Substitutions in an antibody Fv against a C39 peptidase domain

The target is a cysteine peptidase family C39 domain-containing protein from Pseudomonadota, possibly just one domain of it: MSVEDLAAATSKGKPAIVAMKLDRGGHAVVVDGITVRNGKIVVAIRDPALGRQYFTPIDEFKSKFMGQAIITSPKKS

The starting Fv has this sequence: VH: QVQLVQSGAEVKKPGSSVKVSCKASGGTFRDLSFSWVRQAPGQGLEWMGGILVRNGTTNYAQKFQGRVTITADESTSTAYMELSSLRSEDTAVYYCARNNPPGDELFMFYWGRGTLVTVSS VL: DIQMTQSPSTLSASVGDRVTITCRASEGVLLFLAWYQQKPGKAPKLLIYKTDNLQSGVPSRFSGSRSGTEFTLTISSLQPDDFATYYCQQVYKQPFTFGGGTKVEIK

A model of the two together, with the target as the first chain:
Amino acid sequence: MSVEDLAAATSKGKPAIVAMKLDRGGHAVVVDGITVRNGKIVVAIRDPALGRQYFTPIDEFKSKFMGQAIITSPKKS
Amino acid sequence: QVQLVQSGAEVKKPGSSVKVSCKASGGTFRDLSFSWVRQAPGQGLEWMGGILVRNGTTNYAQKFQGRVTITADESTSTAYMELSSLRSEDTAVYYCARNNPPGDELFMFYWGRGTLVTVSS
Amino acid sequence: DIQMTQSPSTLSASVGDRVTITCRASEGVLLFLAWYQQKPGKAPKLLIYKTDNLQSGVPSRFSGSRSGTEFTLTISSLQPDDFATYYCQQVYKQPFTFGGGTKVEIK
Repeated sequence: MSVEDLAAATSKGKPAIVAMKLDRGGHAVVVDGITVRNGKIVVAIRDPALGRQYFTPIDEFKSKFMGQAIITSPKKS
Repeated sequence: QVQLVQSGAEVKKPGSSVKVSCKASGGTFRDLSFSWVRQAPGQGLEWMGGILVRNGTTNYAQKFQGRVTITADESTSTAYMELSSLRSEDTAVYYCARNNPPGDELFMFYWGRGTLVTVSS
Repeated sequence: DIQMTQSPSTLSASVGDRVTITCRASEGVLLFLAWYQQKPGKAPKLLIYKTDNLQSGVPSRFSGSRSGTEFTLTISSLQPDDFATYYCQQVYKQPFTFGGGTKVEIK
């Protein structure tokens, strides 16, 4: 799955579970979408293992994204 | 109402500078980003650069780097674009445009009417 | 720089026609693509932002879509008010380049 496909899918209210490169292997996080903060394109991320929400610059995300994603259903209330 | 009021048309000689103003109303000026886009007669649109008002960050197309300066004055709610070392090829209509907070900062939601700058010897 | 190749450059159409304008980016721009309408002597007017979001006040006959790096503006049933020049713009990577424009003319 490309980052372009990920952007398209998440823009429709469908969070994606993605695999990211880390020092000792892959780590799964939730991508809520791709947006802009302070003039920079960022990826909105939830990390359920760490209980954190954060934004990653798009170029950093691309360097760590392993190309594997599971598109989920839109959130309900 | 969102409104962008640009300064009037200017006639300039080659080698001189021009400074175009863009006064914004509607919304909170500090939250705005501005872009400057020009259009030569009969030609398409060309992005020149922009500014984030909150922190003063500017970005310029490489083509204009060194000749263009974009600023913003919060006290008058006015953005400016200054182009130096003018050539006849700089004859164009110069547009300012702004974003639509709290929405996406990069898109140009609202535009001024344009300022014709004519460079002639 | 990201080149935006817009086609066709000129399009002749009648009121009621379905009009399709394409814009191809030389590299991926995600969804950071806008469409503008411009009439002679007037400033550009935003129609669609972020690929497929209709700006407030824009008629629903306008729509946008993407396939890879190719973006499409569609006017489902052309109206007299729609004869204008249309531009795409990517806002993914600076400089934020425009397509060359498509002039939609009365047939």

The site combines a hydrophobic strand surface (Ile34, Val36, Ile41), a loop (Asn38, Gly39), a helical stretch from Val3 to Lys12, and another bearing Ile58 and Lys62. Binder residues are labelled VH or VL and numbered sequentially along each chain; unlabelled residues are the target's. All structures and outcomes here come from prediction and may not reflect real binding.

Let's start with VH D104E and VL L31M, which leave predicted binding about the same. VH 104 makes no steady contact with either side chain. VL Leu31 packs against Ala7 and Ala8, whereas methionine only grazes Ala7 and Ile34. The starting design stays.

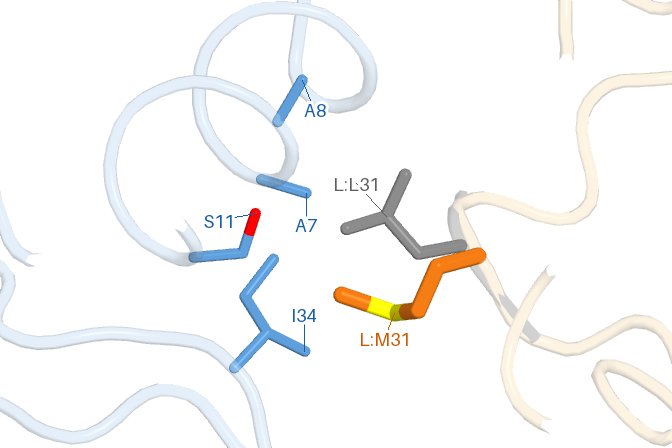
VL L31M near Ala7, Ala8, Ser11 and Ile34, with the old side chain gray, the new one orange and target residues blue. Throughout, dashed lines are the polar contacts of just the one model drawn; only those that persist from model to model count as bonds in the text.

Under VH E105S with VL K50V, predicted binding is far worse. VH Glu105 normally rests on Val36 and hydrogen-bonds to the backbone of Asn38 and Gly39, while VL Lys50 has no steady contact. The mutant cannot be placed with confidence, so we cannot say which substitution matters.

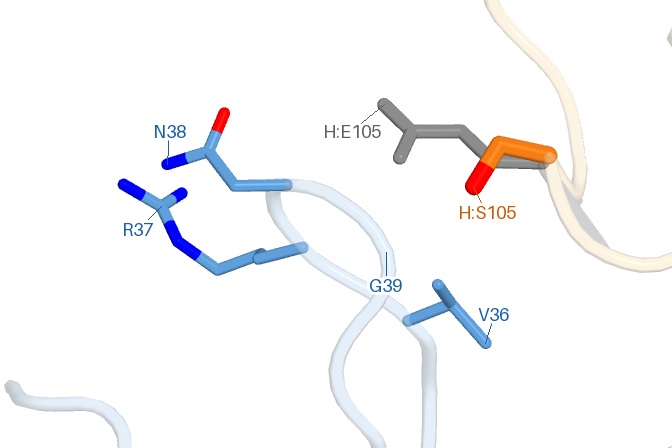
VH E105S near Val36, Arg37, Asn38 and Gly39.

VH D104N with VL Y92N is expected to lower affinity sharply. VH 104 still makes no steady contact. VL Tyr92 packs on Ile41 and hydrogen-bonds to Lys62; asparagine keeps the packing but loses the bond, perhaps for lack of reach. VH Leu106 also comes off Ile41.

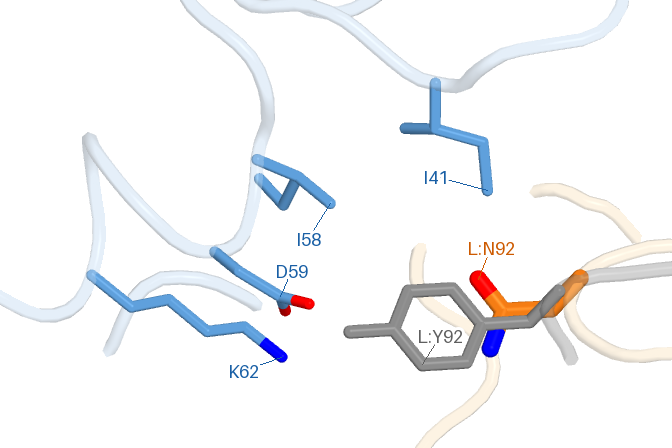
VL Y92N near Ile41, Ile58, Asp59 and Lys62.

Looking at VH E105M with VL K50L, the prediction is much weaker binding. Methionine cannot reproduce the carboxylate's hydrogen bonds to the loop, but VL Lys50 is again replaced alongside it, and there is no reliable pose to help separate the two.

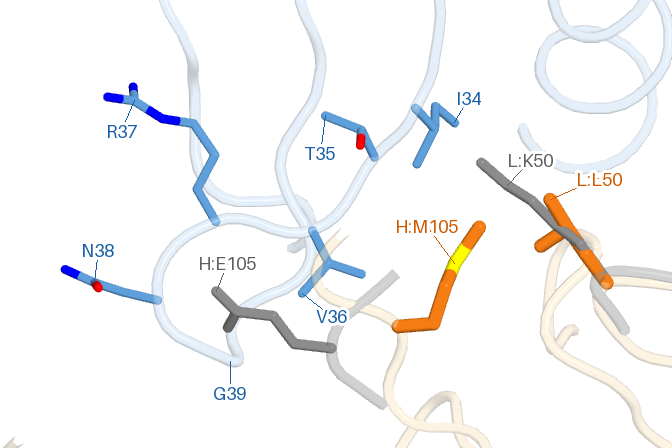
VH E105M and VL K50L with target residues Ile34 through Gly39.

Take VL V91F with VL Y92D, which hurts predicted binding. Phenylalanine at VL 91 only brushes Ile41, as valine does. Aspartate at VL 92 keeps little contact with Ile41 and loses the bond to Lys62, despite its complementary charge. VH Leu52 and VH Glu105 also lose interactions with Asn38, and VH Leu106 leaves Ile41.

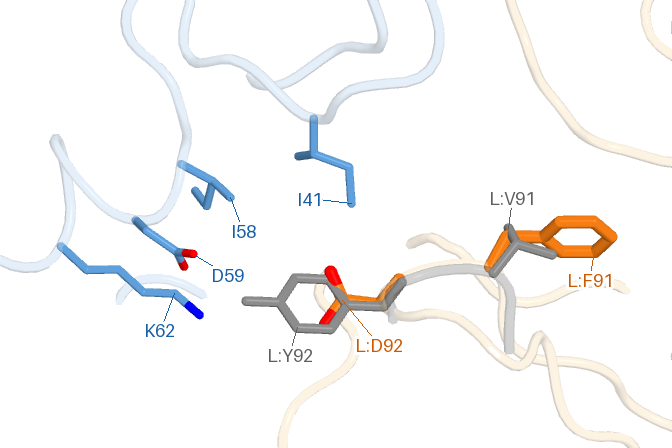
VL Y92D and VL V91F near Ile41, Ile58, Asp59 and Lys62.

Under VL F32V with VL Y92L, modelled binding is far worse. VL Phe32 spans Ile34, Val36 and Ile41, and VL Tyr92 covers Ile41 too. With both rings gone, no confident pose emerges, suggesting that smaller aliphatic groups cover this surface poorly.

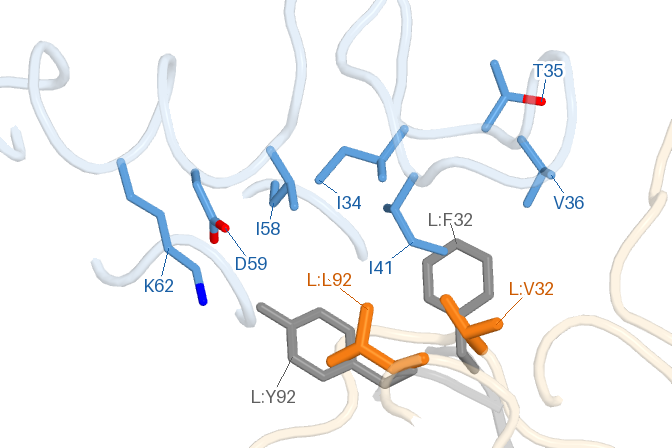
VL F32V and VL Y92L near Ile34, Val36, Ile41 and Lys62.

VH E105T with VL L30R is expected to cost a great deal of affinity. VL Leu30 lies against Val3, Glu4, Ile34 and Ile58, a mostly nonpolar spot that may not accommodate arginine. The VH carboxylate is gone too, and the placement is too uncertain to apportion the loss.

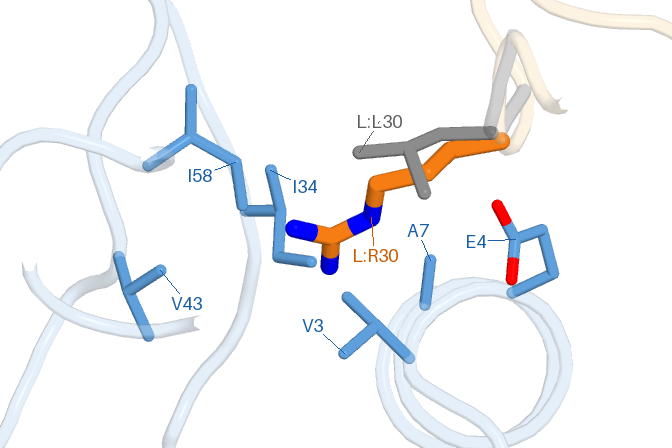
VL L30R laid onto the earlier design's pose, near Val3, Glu4, Ile34 and Ile58.

For VH D104E with VL V91S, the predicted call is stronger binding. VH 104 remains without steady contact, and serine at VL 91 skims Ile41 just as valine does, so the contacts do not explain the gain. Both substitutions are carried forward in the best design so far.

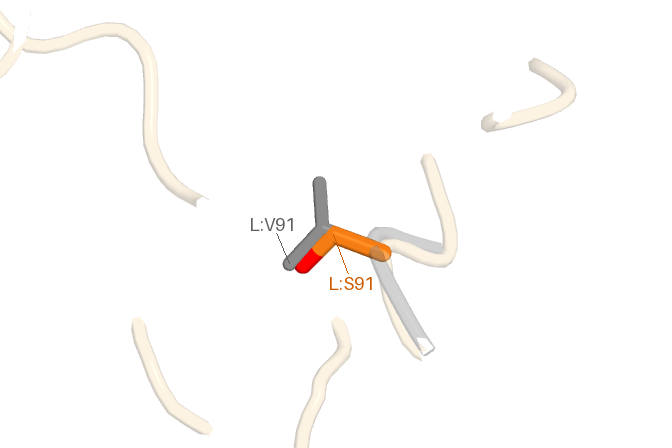
VL V91S, with no target residue close enough to draw.

Now consider VH N99S with VH P101R, which helps predicted binding. Neither position touches the target steadily before or after, and VH Glu105 actually loses packing on Asn38. Replacing a proline may let CDR-H3 settle differently, though that is conjecture. This mutant becomes the best design so far.

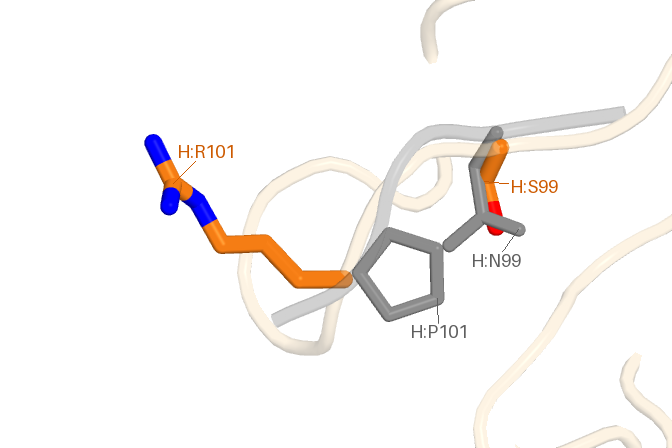
VH N99S and VH P101R, with no target residue close enough to draw.

Under VL G28S with VL F32A, predicted binding is far worse. Serine at VL 28 packs on and hydrogen-bonds to Glu4, which glycine hardly reaches. Alanine at VL 32, however, loses the ring's contacts with Ile34, Val36 and Ile41. That lost hydrophobic cover probably outweighs the new polar bond.

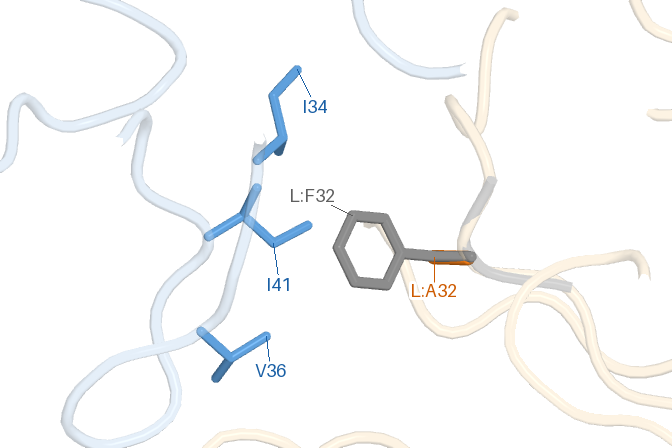
VL F32A near Ile34, Val36 and Ile41.

VL G28H with VL L30Q is expected to weaken binding greatly. Histidine at VL 28 gains packing and a hydrogen bond with Glu4. Glutamine at VL 30 bonds to the Glu4 backbone and still packs on Glu4 and Ile58, but gives up Val3 and Ile34, and the pose shifts. Polar bonds again seem a poor exchange for nonpolar packing.

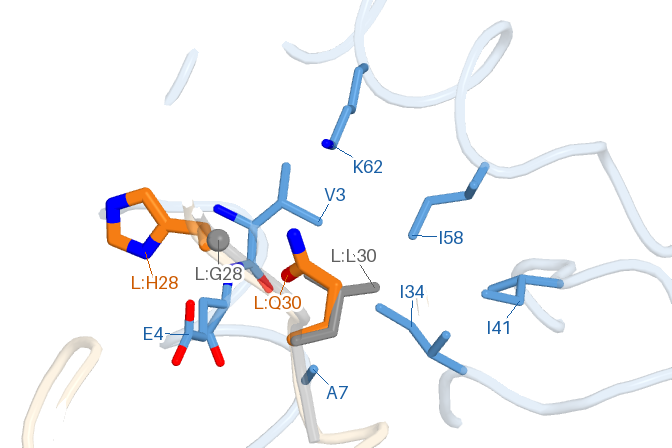
VL L30Q and VL G28H near Val3, Glu4, Ile34 and Ile58.

Turning to VL L30V with VL T51I, the prediction is enhanced binding. Valine at VL 30 gives up packing on Val3, Glu4 and Ile58, but keeps Ile34, and its backbone now hydrogen-bonds to Glu4. VL Leu31 trades Ala8 for Ser11, VL Arg66 gains packing on Glu4, and VH Glu105 loses packing on Gly39. The shorter side chain may let CDR-L1 seat better against the helix, although VL 51, without steady contact either way, could contribute indirectly. Both substitutions join the best design so far.

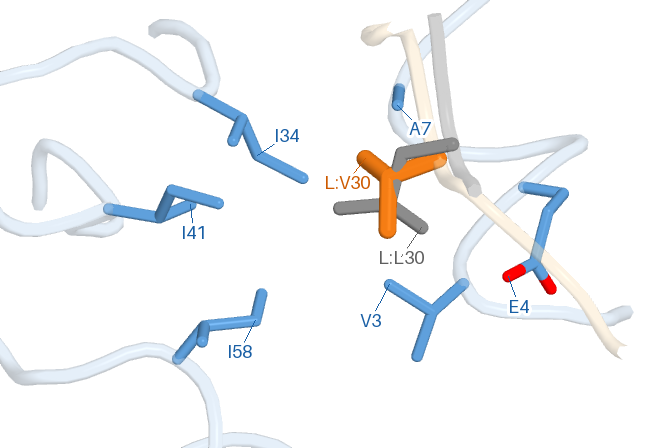
VL L30V near Val3, Glu4, Ala7, Ile34 and Ile58.

Let's talk about VL D52I with VL Y92H, which hurts predicted binding. Histidine at VL 92 preserves tyrosine's packing on Ile41 and its bond to Lys62. Isoleucine at VL 52 cannot replace aspartate's salt bridge with Lys12, making that the likelier cause.

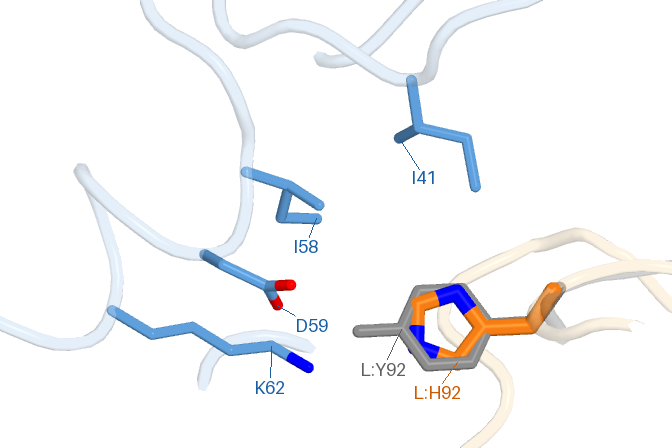
VL Y92H near Ile41, Ile58, Asp59 and Lys62.

Under VH G103S with VH E105G, predicted binding is essentially unaffected, and the best design so far stays. Serine at VH 103 grazes Thr35 and Val36, as glycine does. VH Glu105 by now only packs on Val36, and glycine drops that contact. The glutamate thus looks dispensable in this background, which cautions against blaming it alone for the earlier losses.

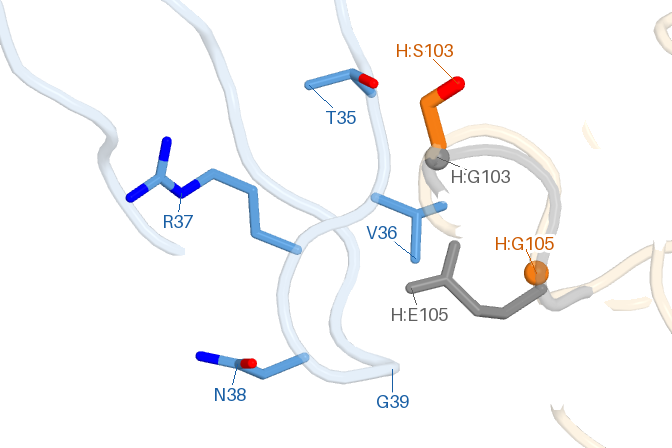
VH E105G and VH G103S with target residues Thr35 through Gly39.

VL V30T with VL Y92D is expected to lower affinity. Threonine at VL 30 packs on Glu4 and Ala7, losing Ile34 and the backbone bond. Aspartate at VL 92 again misses Lys62 and scarcely meets Ile41. VH Glu105 regains Gly39, but VL Arg66 loses both its packing on Glu4 and its salt bridge with Asp5.

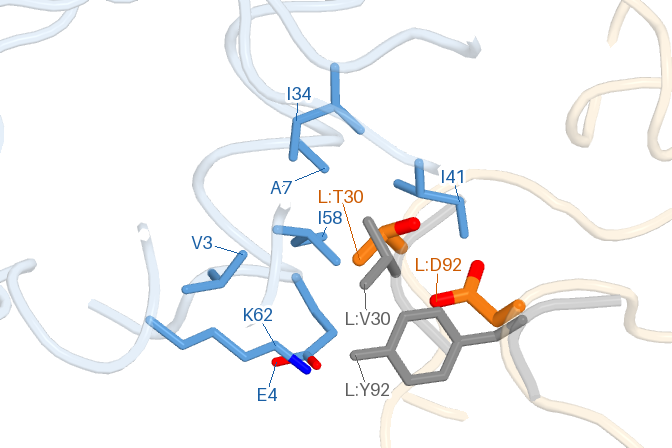
VL V30T and VL Y92D near Glu4, Ala7, Ile34, Ile41 and Lys62.

Looking at VL G28E with VL L31K, the predicted call is much weaker binding. Glutamate at VL 28 could be repelled by Glu4, and lysine at VL 31 puts a charge where leucine packs on Ala7 and Ser11. Either might matter, but the model finds no convincing pose.

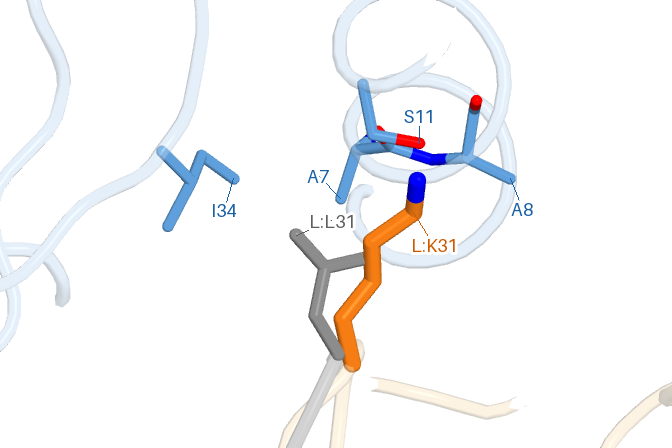
VL L31K laid onto the earlier design's pose, near Ala7, Ala8, Ser11 and Ile34.

Take VH G103T with VH E105Y, which hurts predicted binding. Threonine at VH 103 still only brushes Thr35 and Val36. Tyrosine at VH 105 exchanges packing on Val36 for glancing contact with Val36 and Gly39, and VH Leu52 loses Asn38. Since glycine is tolerated at VH 105, added bulk is a likelier problem than the missing carboxylate.

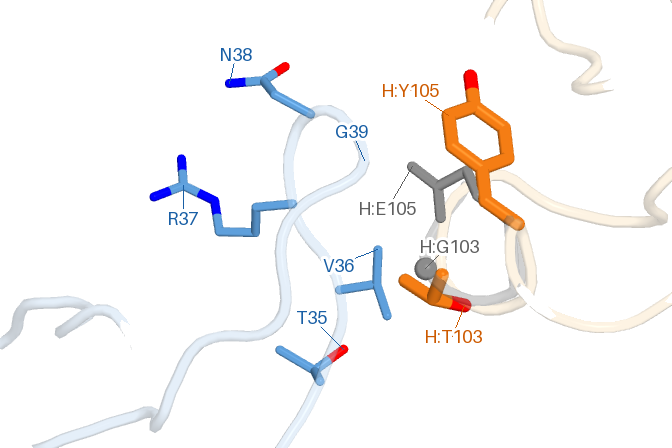
VH E105Y and VH G103T with target residues Thr35 through Gly39.

The best design overall carries VH N99S, P101R and D104E with VL L30V, T51I and V91S: VH: QVQLVQSGAEVKKPGSSVKVSCKASGGTFRDLSFSWVRQAPGQGLEWMGGILVRNGTTNYAQKFQGRVTITADESTSTAYMELSSLRSEDTAVYYCARSNRPGEELFMFYWGRGTLVTVSS VL: DIQMTQSPSTLSASVGDRVTITCRASEGVVLFLAWYQQKPGKAPKLLIYKIDNLQSGVPSRFSGSRSGTEFTLTISSLQPDDFATYYCQQSYKQPFTFGGGTKVEIK

Its interface is modelled with confidence, and it is predicted to bind far better than the start.

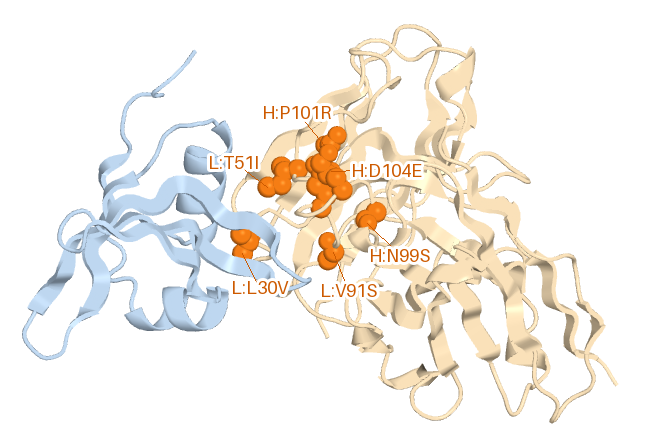
The final complex, with the target pale blue, the binder pale orange and side chains that differ from the start as orange spheres.

The predictions favor keeping the strand surface covered: an aromatic ring at VL 32 over Ile34, Val36 and Ile41, leucine at VH 106 beside it, and tyrosine at VL 92 reaching both Ile41 and Lys62. Histidine makes the same contacts at VL 92, though its effect is never isolated. Along the first helix, they favor a compact hydrophobic residue at VL 30 that holds Ile34, leucine at VL 31, and complementary charges, with VL Asp52 meeting Lys12 and VL Arg66 meeting Asp5. VH Leu52 rests on the loop at Asn38, and substitutions with little or no target contact, in CDR-H3 and at VL 51 and 91, also accompany the gains.

They disfavor shrinking VL Phe32, short polar side chains at VL 92, polar or charged ones at VL 30 and 31, removing the acid at VL 52, and probably bulk around VH 103 and 105. Every mutant pairs two substitutions, so these preferences remain inferences.